Interviewer: How does an antibody grip a mostly helical surface crowded with acidic side chains, yet interrupted by lysines? That is the problem at this site on a DNA-binding HxlR family transcriptional regulator from Methanococcus maripaludis.

The target sequence is: MLFGILAKKHVKELMYRLKEGDEIGFSELKEEFQLDKSYLSRLLRELESKNLVSRREERENKRMPKSYYAITENGKKVIDLYELEQEIRENK

The starting antibody Fv is: VH: QITLKESGPTLVKPTQTLTLTCTFSGFPFNNMFTKLSWIRQPPGKALEWLALINGNDTKRNNPSLKSRLTVTKDTSKNQVVLTMTNMDPVDTATYYCARVKPSDAFGYWGQGTLVTVSS VL: DIQMTQSPSSLSTSVGDRVTITCRASQGINRNLAWYQQKPGKAPKLLIYEASILQSGVASRFSGSGSGTDFTFTISSLQPEDVATYFCQQTYSKSWTFGQGTKLEIK

The two are predicted to dock like this:
């Protein structure tokens, strides 16, 4: 349910952050948003499954893979949806 | 109702520093979602983006002018201020303040103010 | 910087005609493009953003299409009040740039 994920806590801010910034790692996002690891992981998995964010892994033999996230073109369309929602709320 | 109005001098001399103020109303300017920008248009020429600032004080300047531009905000006065150093006659233009949409188009514009740079 | 090139630079046509203006980006910009109308002595007015989305309050005779490097702006039936200069803006990069404009006149 697309509108279901878009209404979840922190999703609007997360999408705007990814739109305005460069690719960013999981740990940096968790720290910036002060989010629980499990909650952020579930949000990002759901967003990825909807093709709203993309995930890139850096792999090394002896390290846990690091995941990096960026907004997709479909994710940018979600920014347009948030903008339209704001316009509806502001027009009388 | 969203409004933006530019104010400042209409005539400056070469080498002087230009200070322009954008006074806005009708929206909050205290978070990452609201952005204001300065754009200029020399007479009869194309628009040129200058700088932007959001409600969280994140800033970006046009790199071709980066060292000359400073953008700041005063949230208590609903104002954003552009400072441009070392003015030259080629900087003669109408200067606009605009609200930037999340899609990065300019959805709301002030009326603009003509700044002439001349001896 | 991404250069935006408009065509034609000027255009003269009749009321009721279809008007087509093009904008080309020097590199791919996906659908990150806006169209503006500017009448003499006035600030620009946003007509279309994200290549094809009509701004609220803008007449339905205005439309946009395209992606990548080639974009088209269309007025389906020209009205007298549409006399203006039209220009595009790429919204893709962190240094936004504008086309040089197309002056539209009525014969």
């Amino acid at each position: 349910m697309l509108f279901g994920i878009l209404a979840k806590k922190h999703v609007k801010e997360l999408m705007y952050r990814l739109k305005e910034g460069d690719e960013i790692g999981f740990s940096e996002l968790k720290e910036e948003f002060q989010l629980d690891k499990s909650y952020l992981s579930r949000l990002l998995r759901e967003l990825e499954s909807k093709n709203l964010v993309s995930r890139r892994e850096e792999r090394e033999n002896k390290r846990m893979p690091k995941s990096y996230y960026a907004i997709t073109e479909n994710g940018k369309k979600v920014i347009d949806l948030y903008e339209l929602e704001q316009e509806i709320r502001e027009n009388k | 109702q969203i409004t933006l109005k530019e104010s400042g001098p209409t005539l400056v001399k070469p080498t002087q520093t230009l200070t322009l103020t954008c006074t806005f109303s009708g929206f909050p300017f205290n978070n990452m979602f609201t952005k204001l920008s300065w754009i200029r248009q020399p007479p009869g020429k194309a628009l040129e983006w200058l700088a932007l600032i959001n409600g969280n004080d994140t800033k970006r300047n046009n790199p071709s002018l980066k060292s000359r531009l400073t953008v700041t905000k005063d949230t208590s006065k609903n104002q954003v201020v552009l400072t441009m150093t070392n003015m030259d006659p080629v900087d003669t233009a109408t200067y606009y303040c605009a609200r930037v949409k999340p899609s990065d188009a300019f959805g709301y514009w002030g009326q603009g103010t003509l700044v002439t740079v001349s001896s | 910087d991404i250069q935006m090139t408009q065509s034609p630079s000027s255009l003269s046509t009749s009321v009721g005609d279809r008007v087509t203006i093009t904008c080309r980006a020097s590199q791919g910009i996906n659908r990150n493009l806006a169209w503006y109308q500017q009448k003499p002595g006035k600030a620009p007015k946003l007509l279309i953003y994200e290549a094809s989305i009509l701004q609220s309050g803008v007449a339905s005779r205005f439309s946009g299409s395209g992606s990548g490097t080639d974009f088209t702006f269309t007025i389906s039936s020209l009205q007298p009040e549409d006399v203006a200069t039209y220009f595009c803006q790429q919204t893709y990069s962190k240094s936004w740039t504008f086309g040089q404009g197309t002056k539209l006149e009525i014969k």

Designer: Every structure here is a computed model, and every binding outcome is a prediction, not a measurement. Numbering runs sequentially along each chain. Binder residues carry VH or VL, and unprefixed residues belong to the target.

Interviewer: The first mutant combines VH M32P, VL I53T and VL K94R. Beforehand, VH M32 rests against E13 and R17, VL I53 grazes D80, and VL K94 forms a salt bridge with D22. What happens?

Designer: The combination is expected to hurt. It yields no reliable model of the complex, so no single replacement can be blamed.

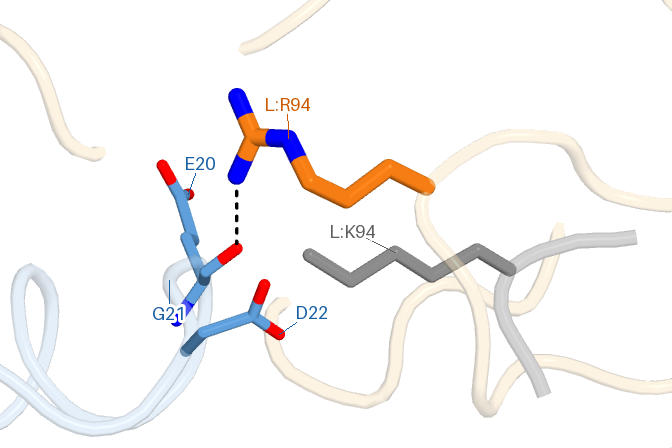
VL K94R near target E20, G21 and D22, with the old side chain gray, the new one orange and target residues blue. In every panel, a dashed line is a polar contact in that particular model; a bond that most other predictions lack is treated as absent in the text.

Interviewer: What about VL K94R with VH K101G and VL Q55H? VH K101 pairs with E83 and E87, while VL Q55 has no lasting contact.

Designer: These are expected to hurt too. The binder's placement is uncertain, which leaves the cause open.

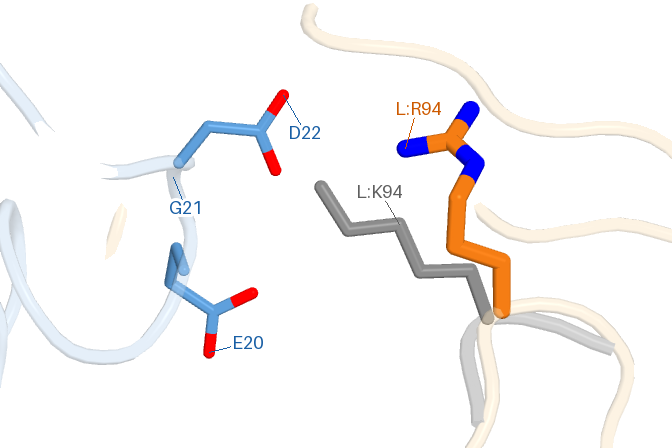
VL K94R near target E20, G21 and D22, with the mutant laid onto the earlier pose.

Interviewer: And VH T34V, where the threonine makes no consistent contact?

Designer: That is expected to make little difference. Valine trades a hydroxyl for a methyl and also stays clear of the target. The start remains the running best.

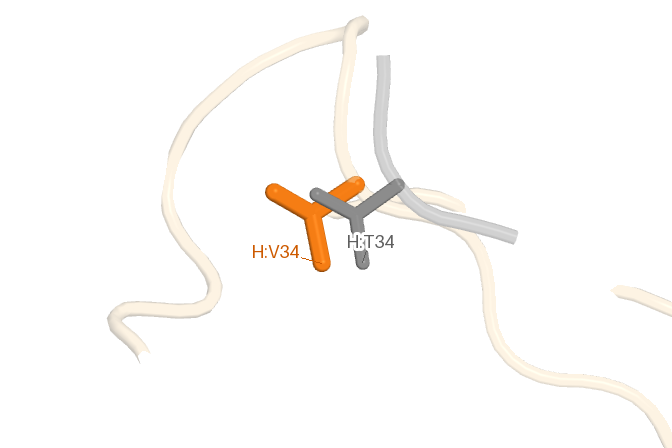
VH T34V, with no target residue close enough to draw.

Interviewer: VL S56, in the second light-chain loop, also lacks a steady partner. How does VL S56A fare?

Designer: It is expected to hurt, and no dependable pose emerges. The contacts don't explain this result.

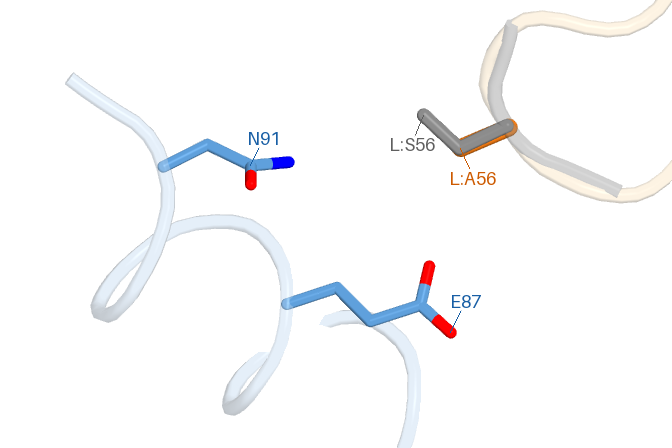
VL S56A with target E87 and N91, the mutant laid onto the earlier pose.

Interviewer: Take VH K35R, VH K101R and VL N32D together. VH K35 pairs with E20 but sits near K19, VH K101 holds E83 and E87, and VL N32 brushes E73 and K76.

Designer: This mutant is expected to hurt, again without a trustworthy pose. Arginine keeps lysine's charge while changing its shape, but that effect cannot be separated from the added aspartate's.

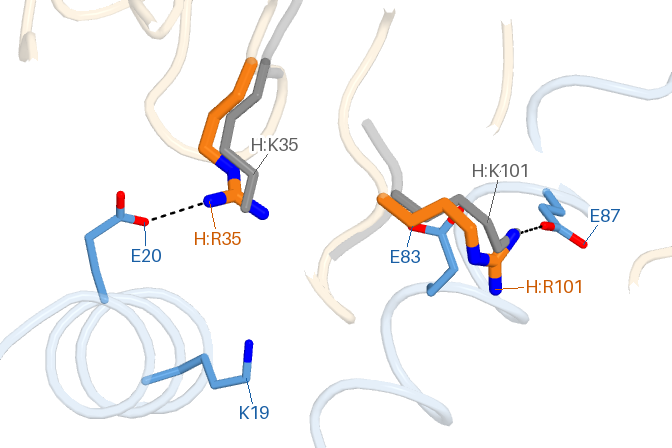
VH K101R and VH K35R with target K19, E20, E83 and E87.

Interviewer: Suppose VH T34V comes with VL N32E and VL E50R. The threonine is unengaged, the asparagine skims E73 and K76, and VL E50 faces the like-charged D80.

Designer: Together they are expected to help, and all three enter the running best. VL R50 lies against K76 and D80, forming a salt bridge with D80. VL E32 pairs with K76, despite having E73 nearby, and VL K94 gains a hydrogen bond to the E20 backbone. VH V34 still has no steady contact. Better charge matching by VL is a plausible reason, though neither VL replacement is isolated here.

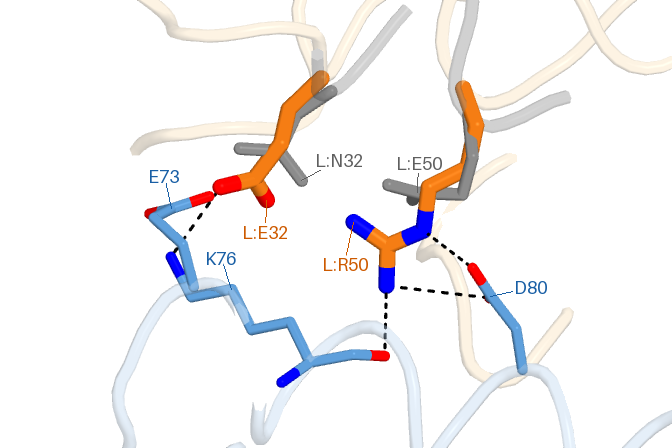
VL E50R and VL N32E with target E73, K76 and D80.

Interviewer: On that background, what about VH F33D, VH R60I and VL R31Q? The phenylalanine sits against K12, E13 and Y16, VH R60 just reaches E20, and VL R31 has no regular partner.

Designer: The set is expected to hurt. Lost aromatic packing could contribute, but with several replacements and no convincing pose, that is a guess.

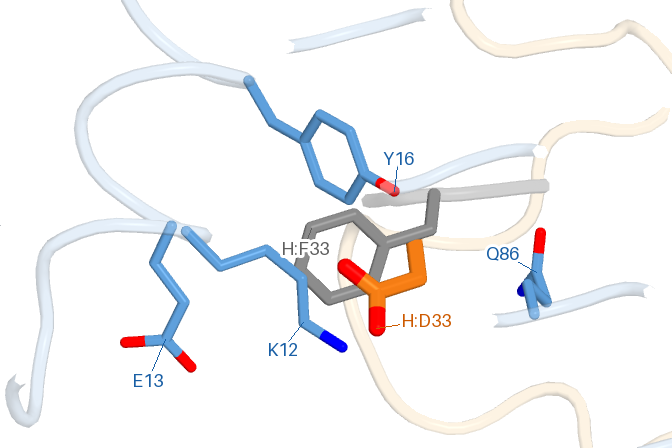
VH F33D with target K12, E13, Y16 and Q86.

Interviewer: What does VL R50Y do, replacing the arginine that meets K76 and D80?

Designer: Tyrosine is expected to hurt. It only grazes K77 and D80, and the salt bridge disappears. Its rigid, bulky ring may be a poor fit for this charged patch.

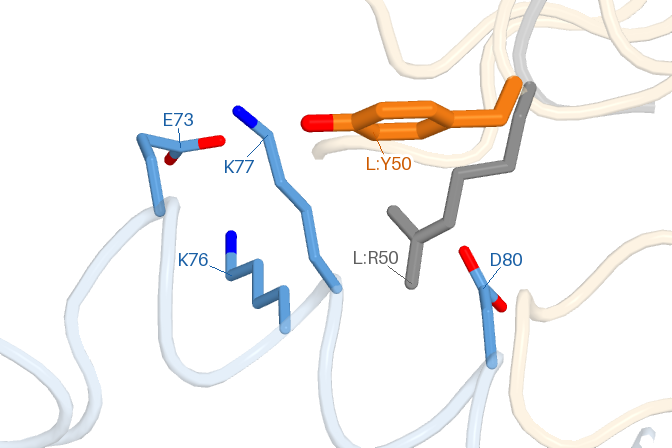
VL R50Y with target E73, K76, K77 and D80.

Interviewer: In the third heavy-chain loop, VH S103 lightly touches D80 and E83. What about VH S103Y?

Designer: That replacement is expected to hurt. The tyrosine leans on both acids and makes a backbone hydrogen bond to E83, but the binder shifts and VH K101 loses its salt bridges to E83 and E87. Accommodating the ring seems to cost more than its contacts return.

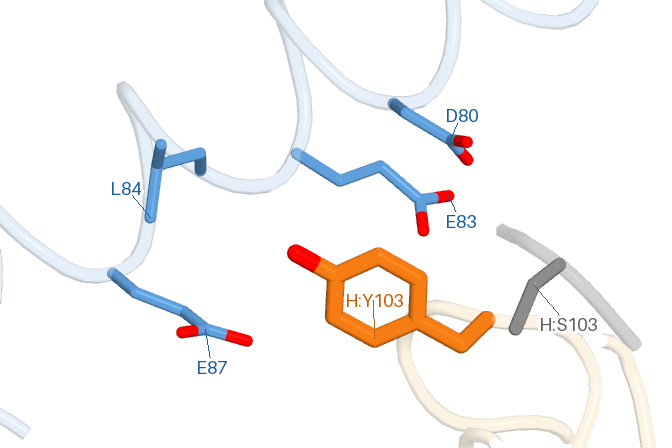
VH S103Y with target D80, E83, L84 and E87.

Interviewer: And VL K94R by itself, now that the lysine hydrogen-bonds to the E20 backbone?

Designer: No real change is expected. Arginine keeps that bond, touches G21 and pairs with D22. Extra contacts on this target loop apparently add little, and lysine stays.

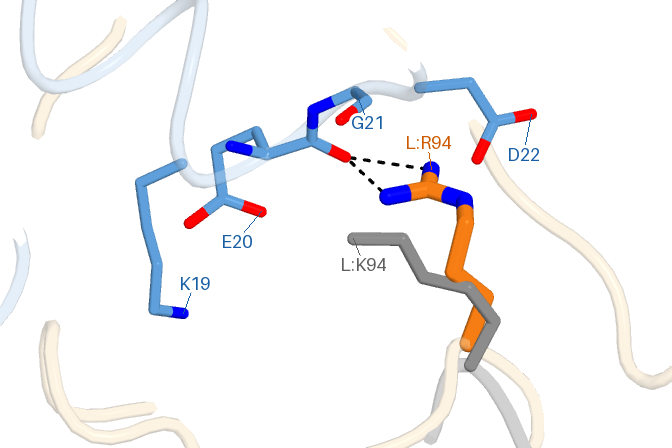
VL K94R with target K19, E20, G21 and D22.

Interviewer: VH F33E puts an acid in place of the ring lying on K12, E13 and Y16. What is the prediction?

Designer: It is expected to help, and it joins the running best. The glutamate retains contact with Y16, hydrogen-bonds to Q86 and forms a salt bridge with R89, although E85 is close. VH R99 also gains bonds to Q86 and E90, and VH M32 reaches the target's own F33. The added polar network probably outweighs the lost ring.

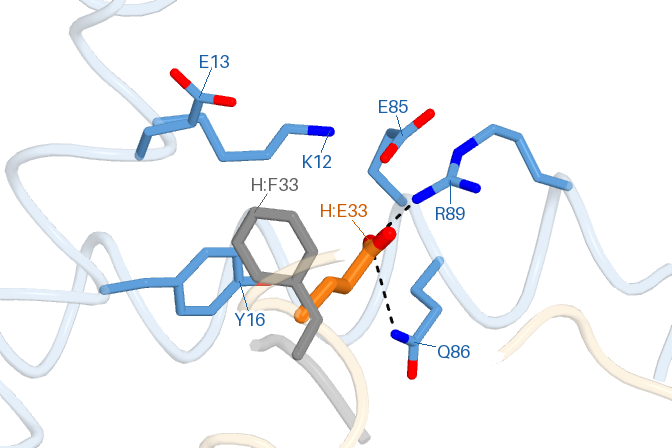
VH F33E with target K12, E13, Y16, E85, Q86 and R89.

Interviewer: Then VH E33D, which shortens the side chain touching Y16, Q86 and R89?

Designer: Shortening it is expected to hurt. Aspartate still meets Y16 and pairs with K12, but it misses Q86 and R89, and VL N30 loses its packing against E73. Charge alone appears insufficient, and glutamate's extra methylene likely supplies useful reach.

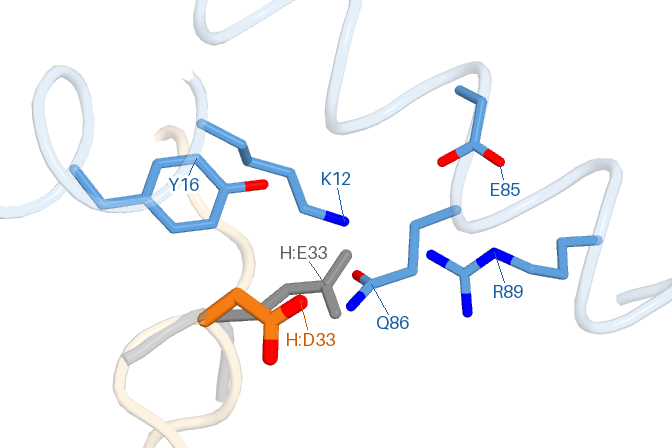
VH E33D with target K12, Y16, E85, Q86 and R89.

Interviewer: What about VH K101G alone? The lysine lies on E83 and forms salt bridges with E83 and E87.

Designer: Glycine is expected to help, and this becomes the running best. It hardly touches those acids, but the binder repositions. VH F27 and VH P28 settle against E90, and VH N31 hydrogen-bonds to Q86. VH E33 moves away from E85, while VH M32 leaves target R17 and F33. A smaller, more flexible residue may permit a better overall fit. The earlier mutant containing this replacement had a different background and other changes, so it could not show glycine's own effect.

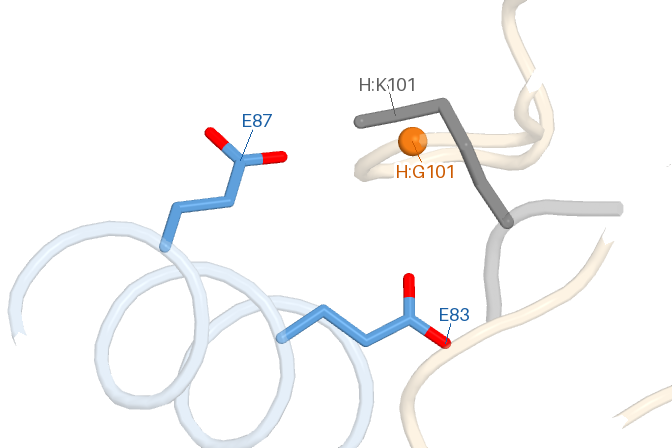
VH K101G with target E83 and E87.

Interviewer: VL R50E restores the starting glutamate where arginine now pairs with D80. How does that compare?

Designer: It is expected to be roughly neutral, so arginine is retained. The glutamate has no persistent contact, and VL E32 stops packing against K76. In this pose, the D80 salt bridge seems dispensable.

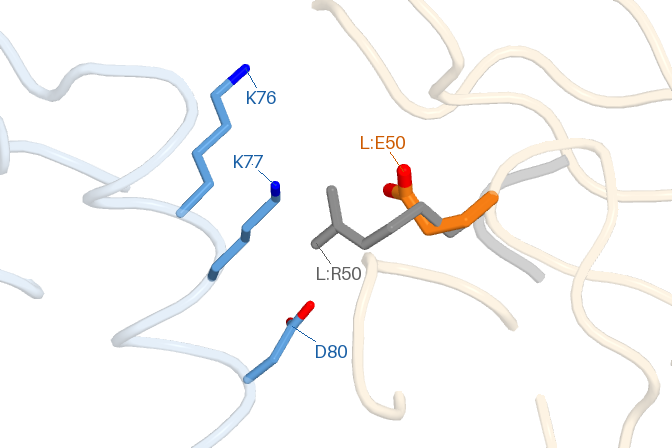
VL R50E with target K76, K77 and D80.

Interviewer: VH R99 forms a salt bridge with E90. What follows from VH R99N?

Designer: This is expected to hurt badly. Asparagine finds no stable partner and the binder moves. VH K35 gains a salt bridge with E20 and VH T58 meets R17, but VH F27 and VH P28 leave E90, and VH N31 loses Q86. The arginine probably anchors that whole arrangement.

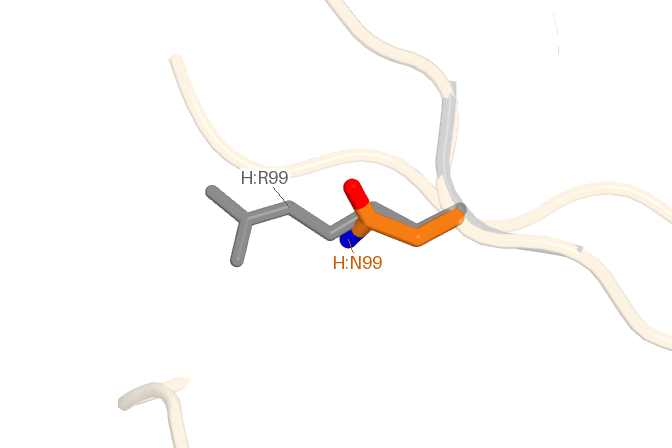
VH R99N, with the old binder laid onto the new pose and no target residue close enough to draw.

Interviewer: And VH R99Y, putting a ring in place of that same partner of E90?

Designer: Tyrosine is also expected to hurt. It makes no sustained contact, and the pose shifts, losing the same contacts at E90 and Q86. Salt bridges from VH E33 to R89 and VH K35 to E20 appear without compensating. Bulk seemingly cannot substitute for a long, positive side chain.

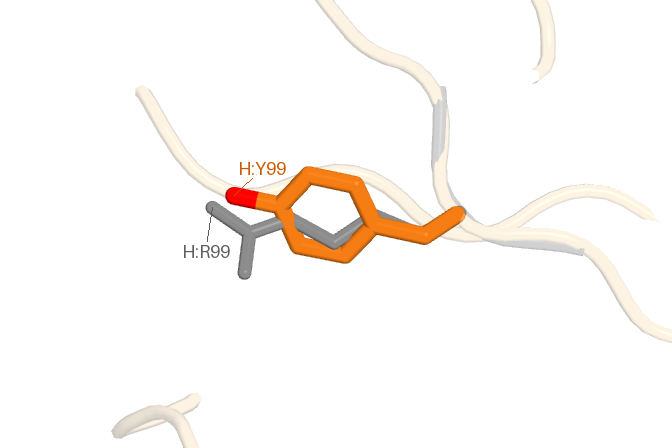
VH R99Y, with the old binder laid onto the new pose and no target residue near enough to show.

Interviewer: Which design comes out best overall?

Designer: The one carrying VH F33E, VH T34V, VH K101G, VL N32E and VL E50R. Together these are expected to help greatly relative to the start, with moderate confidence in the modeled interface.

Its sequence is: VH: QITLKESGPTLVKPTQTLTLTCTFSGFPFNNMEVKLSWIRQPPGKALEWLALINGNDTKRNNPSLKSRLTVTKDTSKNQVVLTMTNMDPVDTATYYCARVGPSDAFGYWGQGTLVTVSS VL: DIQMTQSPSSLSTSVGDRVTITCRASQGINRELAWYQQKPGKAPKLLIYRASILQSGVASRFSGSGSGTDFTFTISSLQPEDVATYFCQQTYSKSWTFGQGTKLEIK

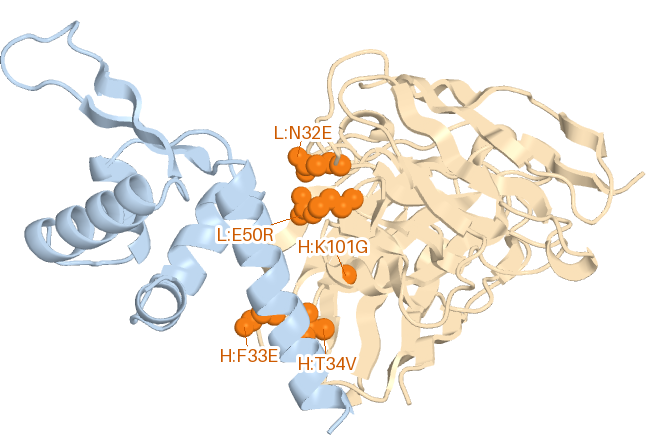
The whole final complex, with the target pale blue, the binder pale orange and side chains that differ from the start as orange spheres.

Interviewer: What does this target want from a binder?

Designer: The predictions favor long charged side chains placed opposite their partners. The clearest cases are arginine at VH 99, facing E90, and glutamate at VH 33. In the final model, that glutamate pairs with K12 and lies against Y16, Y82, E83 and Q86. Glycine at VH 101 is favored in this setting, with the first heavy-chain loop resting on Q86 and E90.

Around them, VH K35 pairs with E83, VH R60 with E20, VH D104 with K19 and VL E32 with K76, though their individual contributions are unresolved. VL 94 tolerates lysine or arginine, and VL 50 accepts either arginine or glutamate in the final design.

The predictions discourage tyrosine at VL 50 or in place of the small VH S103, shortening the acid at VH 33, and above all giving up VH R99. They favor judging each replacement by the fit of the whole interface, since a local contact can be gained at the expense of others.